The target is a VTC domain protein from Eubacteriales.

Target sequence: MADQMIFKRYELKYLLSPEMDRAIRIAMMEHMVPDIYGRNTNLSLYLDTPDFLLVRRSIESPVYKEKLRIRSYGTVGPEDKVFVELKKKYRKVVYKRRVALTEDETNAWIKGSCLPADSQIVREINYSRRLYPQLAPRMLLSYDRQAFYAKENQDFRLTFDRNILWRMEDLNLHSPVRGRPLLKDGQVLMEIKTGAAIPLWLVEVLSREKIYRSSFSKYGRAYEELMRKNKPGRQAYWMPSIPGGHGILSEQELRNSLPAPTEHEERRHDNDIAV

Starting binder sequence: DEELEKEEAREAGEFMLFLLEEYVGVDAAELIAADDEDSPEFQKRLESIANKFIEANKNREIDLSVEEEDITTDEELDKALVENFKVFIKVLKS

The two are predicted to dock like this:
Amino acid sequence: MADQMIFKRYELKYLLSPEMDRAIRIAMMEHMVPDIYGRNTNLSLYLDTPDFLLVRRSIESPVYKEKLRIRSYGTVGPEDKVFVELKKKYRKVVYKRRVALTEDETNAWIKGSCLPADSQIVREINYSRRLYPQLAPRMLLSYDRQAFYAKENQDFRLTFDRNILWRMEDLNLHSPVRGRPLLKDGQVLMEIKTGAAIPLWLVEVLSREKIYRSSFSKYGRAYEELMRKNKPGRQAYWMPSIPGGHGILSEQELRNSLPAPTEHEERRHDNDIAV
Amino acid sequence: DEELEKEEAREAGEFMLFLLEEYVGVDAAELIAADDEDSPEFQKRLESIANKFIEANKNREIDLSVEEEDITTDEELDKALVENFKVFIKVLKS
């Protein structure tokens, strides 16, 4: 009479060099199938305070993490659906919320309008706006994702994120994809999602190529890159550094550092807020 | 460091109390005003509130879990929620 048994799933992240990527791709040819919706460009527009309170908290606090973002699968027009996602973790409890809205509805909400639907989900999202002064888009990340599942076990999944870009300008989901690279030298972020042991063919490749687990947060890593540009000895186009969340940069100062754009798009299910 | 932890607990607690009012109908002010926060009766009250969140979670009205795992038992969630409620109430009283 108990609820359906639920199995714990593992998420493991690996930063791959181009050589490692090639080795993994060769090894997986006989074992993995592309997901039919598994190639997309994911855009994630992060909302934060002017001093980046939410990402700082997520990096610095051992117990309290929070993320608010708007995600799309590809660039969108006004009537296309986007996903407003809230994640809060306090100690051991994780709270997640995801609501689909049109781009028009979401943009109006960002600018101060009330969302038109009177639902519990909408009230929760509006609470976050009241809680944090000047909550607004602060950074856009994009990446090209390819997803695969194992031929013999569809609960074993691999994703490969390429062309991970971040930017501080044109903070919307309809402009062409562009930004600064987050990873070096054609690195690829591979993620394993599985409820069971990693297959022997993959263990063998990981061991042979010396591919080790990595900790990685796209938004956190991009924020750290932003702070690196504020260090002494670089062109002074940033506010002073933010130890503990102080030295907030203006949008103009941040814009002076943006790289030339590059673009790709893809979409699929991504219930994990790790980006 | 101690003051940062209190601020974090206060912010997280205020959001949780907002959810309690929205999903469970609990009067947050009444809960914070309780005199007997260490009593067995108060413990049972917190467990009752946690059970209502667990019901909402099963009905997919909210999405709660323990740690960042996709899968959590009801018992794990109940314990973690009650532990957090105690922290929130102490901080919000002060």

All structures and binding outcomes here are computed predictions, not measurements.

## Phe18Tyr/Glu67Ser

The predicted effect of Phe18Tyr/Glu67Ser on binding is neutral, so the starting binder remains the working design. In the binder's first helix, Tyr18 keeps phenylalanine's packing against target Glu124 and Tyr127 and adds a hydrogen bond to the backbone of target Arg123. Binder loop residue 67, meanwhile, loses its packing and backbone hydrogen bond with target Lys92. Gain and loss may cancel.

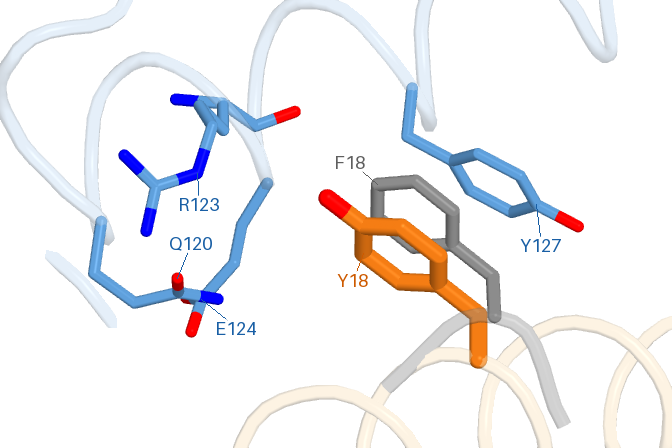
Phe18Tyr, with the old side chain in gray, the new in orange, and target Gln120, Arg123, Glu124 and Tyr127 in blue. Throughout, dashed lines are the polar contacts of just the one model drawn; the text counts only contacts that most of the models share.

## Glu11Ile/Thr72Ser

Glu11Ile/Thr72Ser is predicted to enhance affinity and becomes the working design. Binder position 11, in the first helix, gives up a salt bridge with target Arg57 but stays against target Tyr64 as the binder shifts. A nonpolar side chain may suit that ring better. Binder loop residue 72 only grazes the target before and after, though its contribution cannot be separated out.

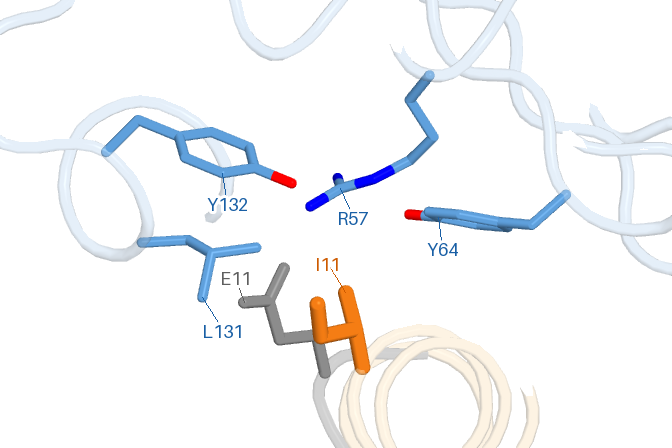
Glu11Ile with target Arg57, Tyr64, Leu131 and Tyr132.

## Leu19Phe/Glu68Arg

Leu19Phe/Glu68Arg greatly destabilizes the modelled complex and is dropped. Binder Leu19 rests against target Tyr95 and Glu124, whereas phenylalanine finds no lasting contact, suggesting that the ring does not fit. Binder loop residue 68 stays peripheral, but its neighbor Glu67 loses a salt bridge to target Lys87.

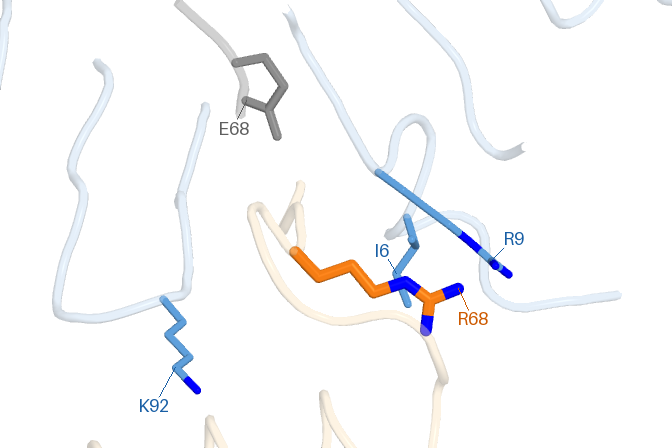
Glu68Arg near target Ile6, Arg9 and Lys92, with the old binder overlaid on the new pose.

## Ala12Gly/Glu69Gln

Set against the working design, Ala12Gly/Glu69Gln is a far weaker predicted binder. The methyl group of binder Ala12 nestles against target Tyr64 and Tyr90, which glycine hardly reaches. Glycine may also loosen the first helix. Binder loop residue 69 only brushes target Tyr10 in either form.

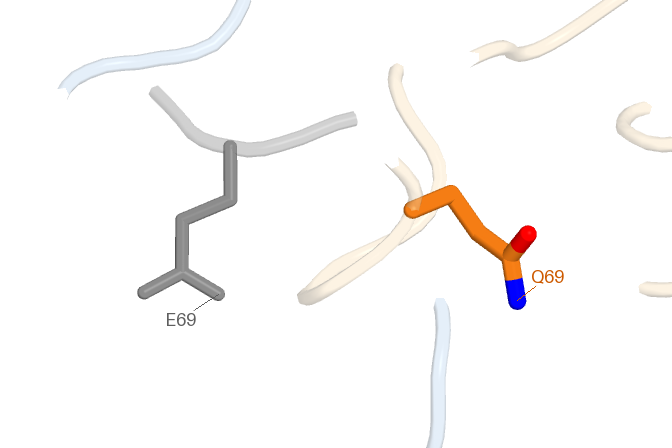
Glu69Gln, with the old binder overlaid on the new pose and no target residue close enough to draw.

## Ile11Phe/Glu68Gln

The prediction for Ile11Phe/Glu68Gln is sharply impaired binding. Binder Phe11 keeps the contact with target Tyr64 and reaches further, to target residues including Arg57, Leu131 and Tyr132, while binder residue 68 remains marginal. The added contacts do not explain the decline, although the larger ring may push the binder into a poorer position.

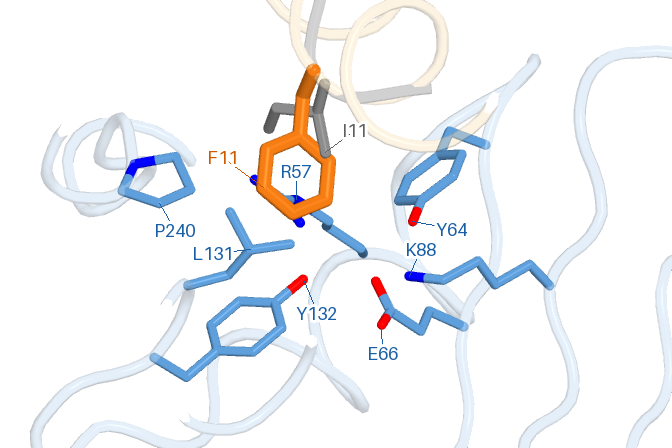
Ile11Phe among target residues including Arg57, Tyr64, Leu131 and Tyr132.

## Asn57Glu/Asp74Asn

For Asn57Glu/Asp74Asn, the computed verdict is strongly unfavorable. In the binder's third helix, residue 57 trades a hydrogen bond with target Arg97 for a salt bridge with target Arg9. In its fourth, residue 74 loses a faint contact with target Ile6. The new charge pair may draw the binder out of place, since binder Glu8 also loses its hydrogen bond to target Ser61.

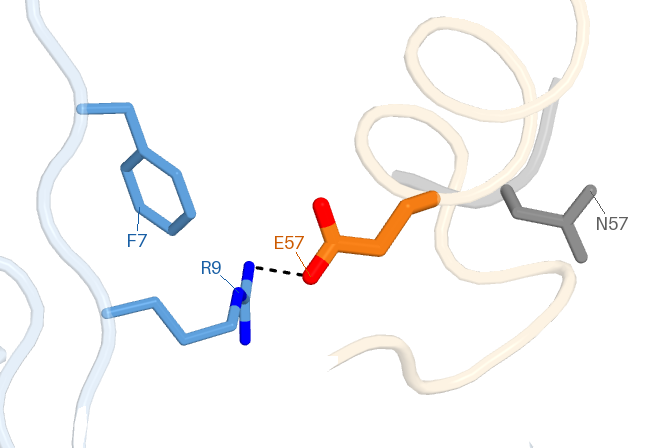
Asn57Glu near target Phe7 and Arg9, with the old binder overlaid on the new pose.

## Phe18Asn/Phe88Tyr

Phe18Asn/Phe88Tyr is expected to reduce affinity greatly. Binder residue 18 leaves target Glu124 and Tyr127 for Gln120, and binder Tyr23 loses its hydrogen bond to target Arg97. Either ring at binder position 88, in the fourth helix, lies against target Tyr90. Since the Tyr18 variant is tolerated, losing the aromatic ring at 18 is the likelier cause.

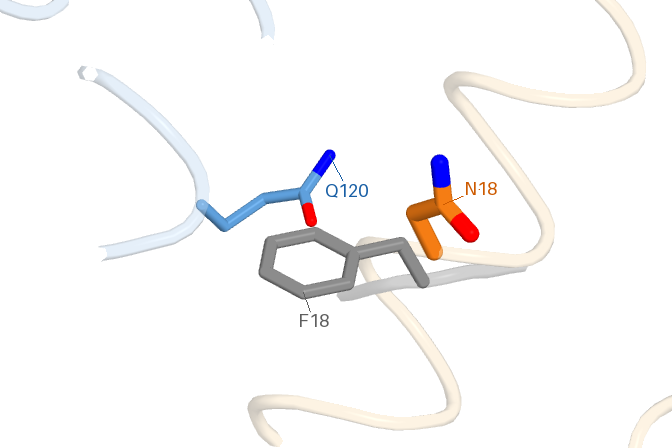
Phe18Asn near target Gln120, with the old binder overlaid on the new pose.

## Glu61Trp/Asn84Tyr

Glu61Trp/Asn84Tyr leaves the predicted complex much less stable. Binder loop residue 61 goes from skimming target Lys96 to leaning on Arg97. In the binder's fourth helix, residue 84 still touches target Tyr90 but no longer hydrogen-bonds to its backbone. Extra bulk may be a poor substitute for that bond.

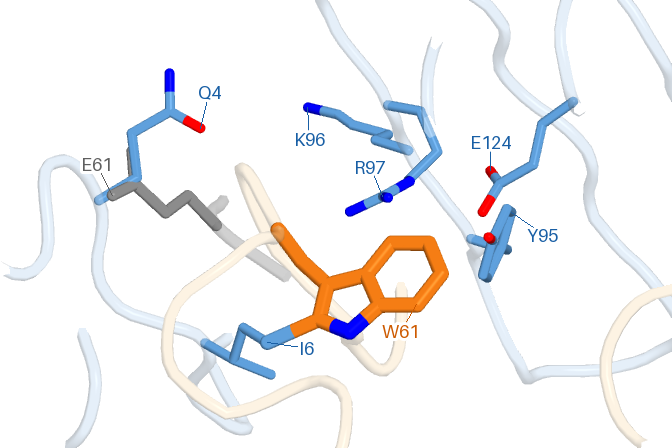
Glu61Trp with target residues including Tyr95, Lys96 and Arg97.

## Met16Trp/Ala56Leu

Compared with the working design, Met16Trp/Ala56Leu is a stronger predicted binder, and both swaps are kept. Binder Met16, in the first helix, has no stable contact, but tryptophan reaches Val93 and Tyr95 on a target strand. Binder Ile62 and Leu64 also settle onto that tyrosine as binder Phe53 leaves it.

Covering this nonpolar patch with a broad ring plausibly helps. Binder residue 56, in the third helix, makes no lasting target contact either way, but could act through the fold.

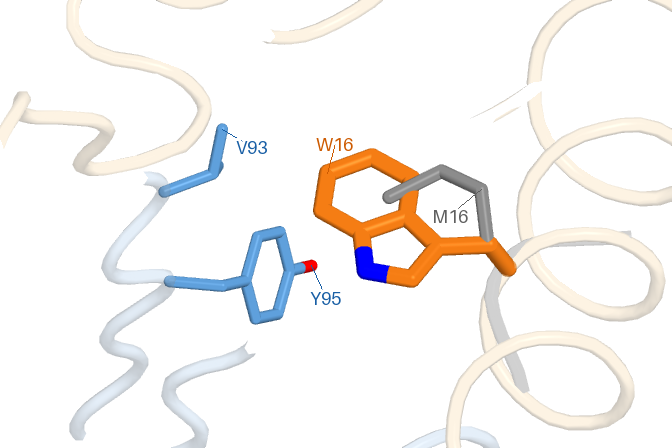
Met16Trp with target Val93 and Tyr95.

## Phe18His/Glu67Arg

Modelling Phe18His/Glu67Arg gives impaired binding. Binder Phe18 spans target Arg123, Glu124 and Tyr127, while the smaller, more polar histidine holds only Tyr127. Binder Arg67 keeps the backbone hydrogen bond to target Lys92 but loses the packing there. This again suggests that position 18 prefers a six-membered aromatic ring.

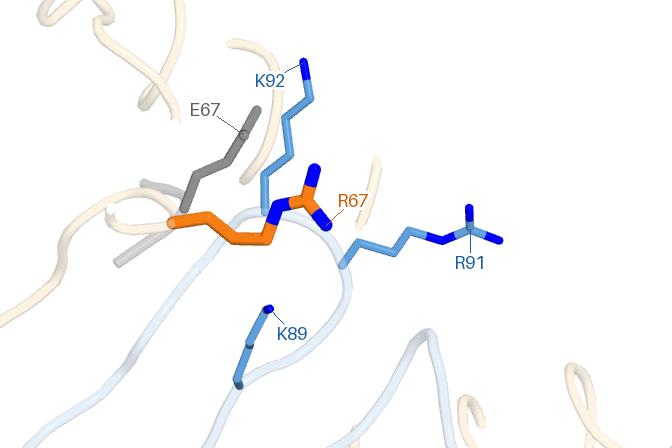
Glu67Arg with target Lys89, Arg91 and Lys92.

## Glu14Lys/Val87Ser

The computed call on Glu14Lys/Val87Ser is favorable, and this variant becomes the working design. In the binder's first helix, Glu14 only grazes target Tyr127, whereas Lys14 lies against target Leu131, probably using its long hydrocarbon stem. In the fourth helix, Ser87 turns valine's glancing contact with target Tyr90 into a hydrogen bond. Binder Phe15 also moves off target Tyr127 and gains Leu86 and Glu124. Either swap could be responsible.

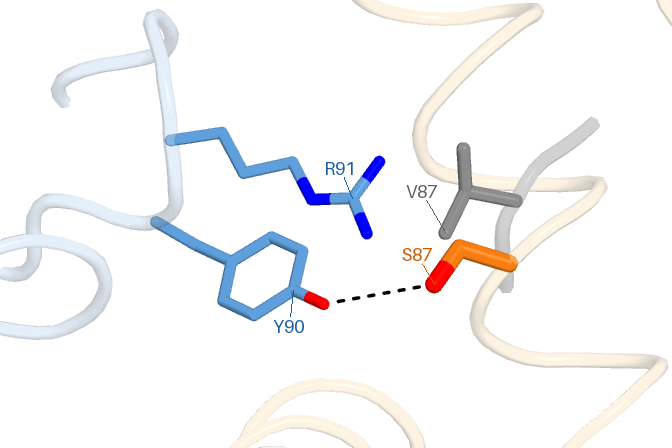
Val87Ser with target Tyr90 and Arg91.

## Ala12Glu/Glu69Asp

Ala12Glu/Glu69Asp lowers predicted affinity. Binder Glu12 retains alanine's contacts with target Tyr64 and Tyr90 and forms a salt bridge with target Lys88. Binder residue 69, previously peripheral, pairs with target Arg213. However, the binder shifts and its Ile11 comes away from target Tyr64. Together with the glycine variant, this suggests that alanine is about the size position 12 needs.

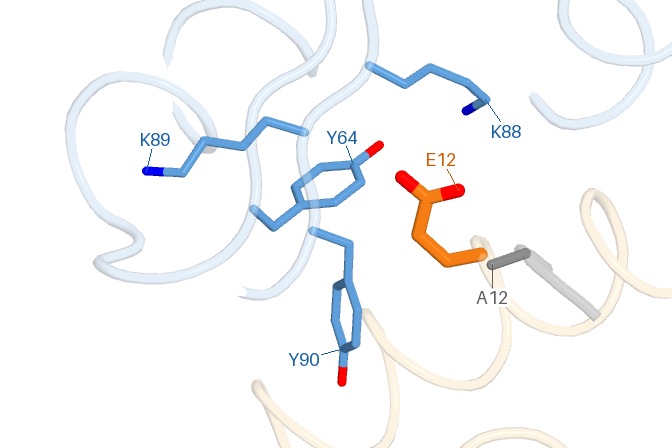
Ala12Glu with target Tyr64, Lys88, Lys89 and Tyr90.

## Ile11Val/Glu22Ile

Ile11Val/Glu22Ile severely destabilizes the computed complex. The shorter binder Val11 still meets target Tyr64 but no longer reaches Tyr132. Further along the helix, Ile22 touches target Gln120 but cannot replace glutamate's salt bridge to target Arg123. Both losses may matter.

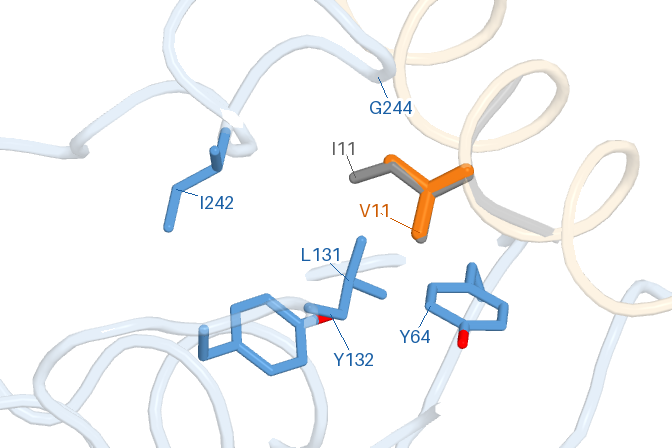
Ile11Val near target residues including Tyr64, Leu131 and Tyr132, with the old binder overlaid on the new pose.

## Tyr23Glu/Asp70Phe

Next to the working design, Tyr23Glu/Asp70Phe is predicted to bind far more weakly. Binder Tyr23, in the first helix, hydrogen-bonds to target Arg97 and Glu124. Glutamate pairs with the arginine but puts a negative charge beside Glu124, a likely source of repulsion. In the binder's loop, Phe70 keeps contact with target Arg9 and removes a similar charge conflict with target Glu11, apparently without making up the difference.

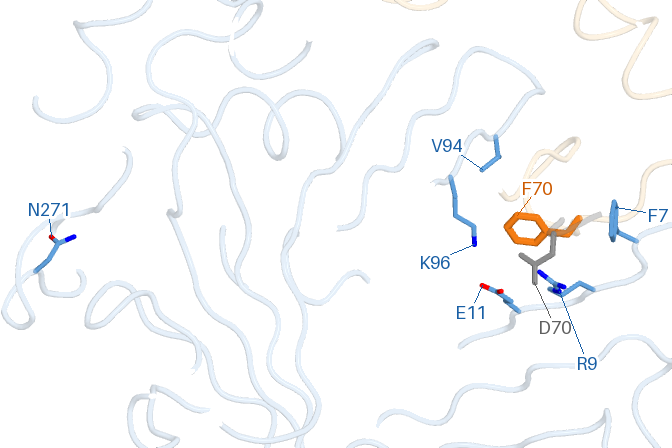
Asp70Phe with target residues including Phe7, Arg9 and Glu11.

## What this target wants

The best design carries Glu11Ile/Thr72Ser, Met16Trp/Ala56Leu and Glu14Lys/Val87Ser. It is predicted to bind far better than the starting binder, with a confidently modelled interface.

Final binder sequence: DEELEKEEARIAGKFWLFLLEEYVGVDAAELIAADDEDSPEFQKRLESIANKFIELNKNREIDLSVEEEDISTDEELDKALVENFKSFIKVLKS

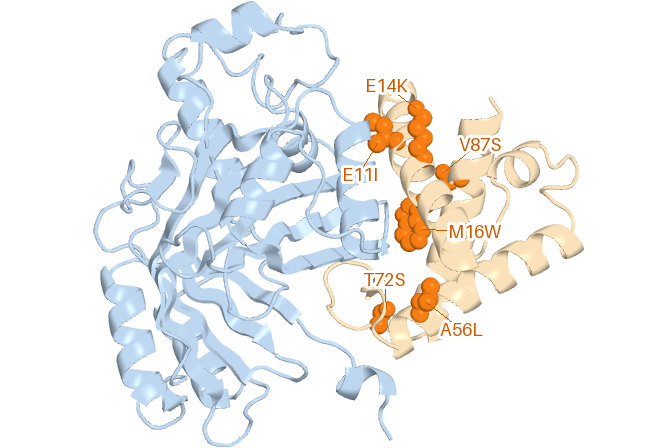
The final complex, with the target in pale blue, the binder in pale orange and side chains that differ from the start as orange spheres.

Because the swaps come in pairs, preferences at single positions are inferences. The predictions favor a first helix with closely fitted nonpolar side chains: isoleucine at 11 against target Tyr64 and Tyr132, alanine at 12 against target Tyr64 and Tyr90, and Phe15, Trp16 and Leu19 around target Tyr95. Binder position 18 suits phenylalanine or tyrosine beside target Tyr127, and lysine at 14 can lie along target Leu131. Polar partners complete the helix, with binder Glu22 meeting target Arg123 and binder Tyr23 linking target Arg97 and Glu124.

Elsewhere, the favored design uses the backbones of binder Asp63, Ser65 and Glu67 to pair with target Lys96, Val94 and Lys92. It surrounds target Tyr90 with small hydrogen-bonding side chains at binder positions 84 and 87 and a ring at 88.

The predictions disfavor variants that enlarge or shrink binder Ile11 or Ala12, put rings at 19 or 84, place small polar residues at 18, remove the acid at 22, or add one at 23 or 57. Extra salt bridges and added bulk do not reliably improve predicted binding, so the existing fit is worth protecting.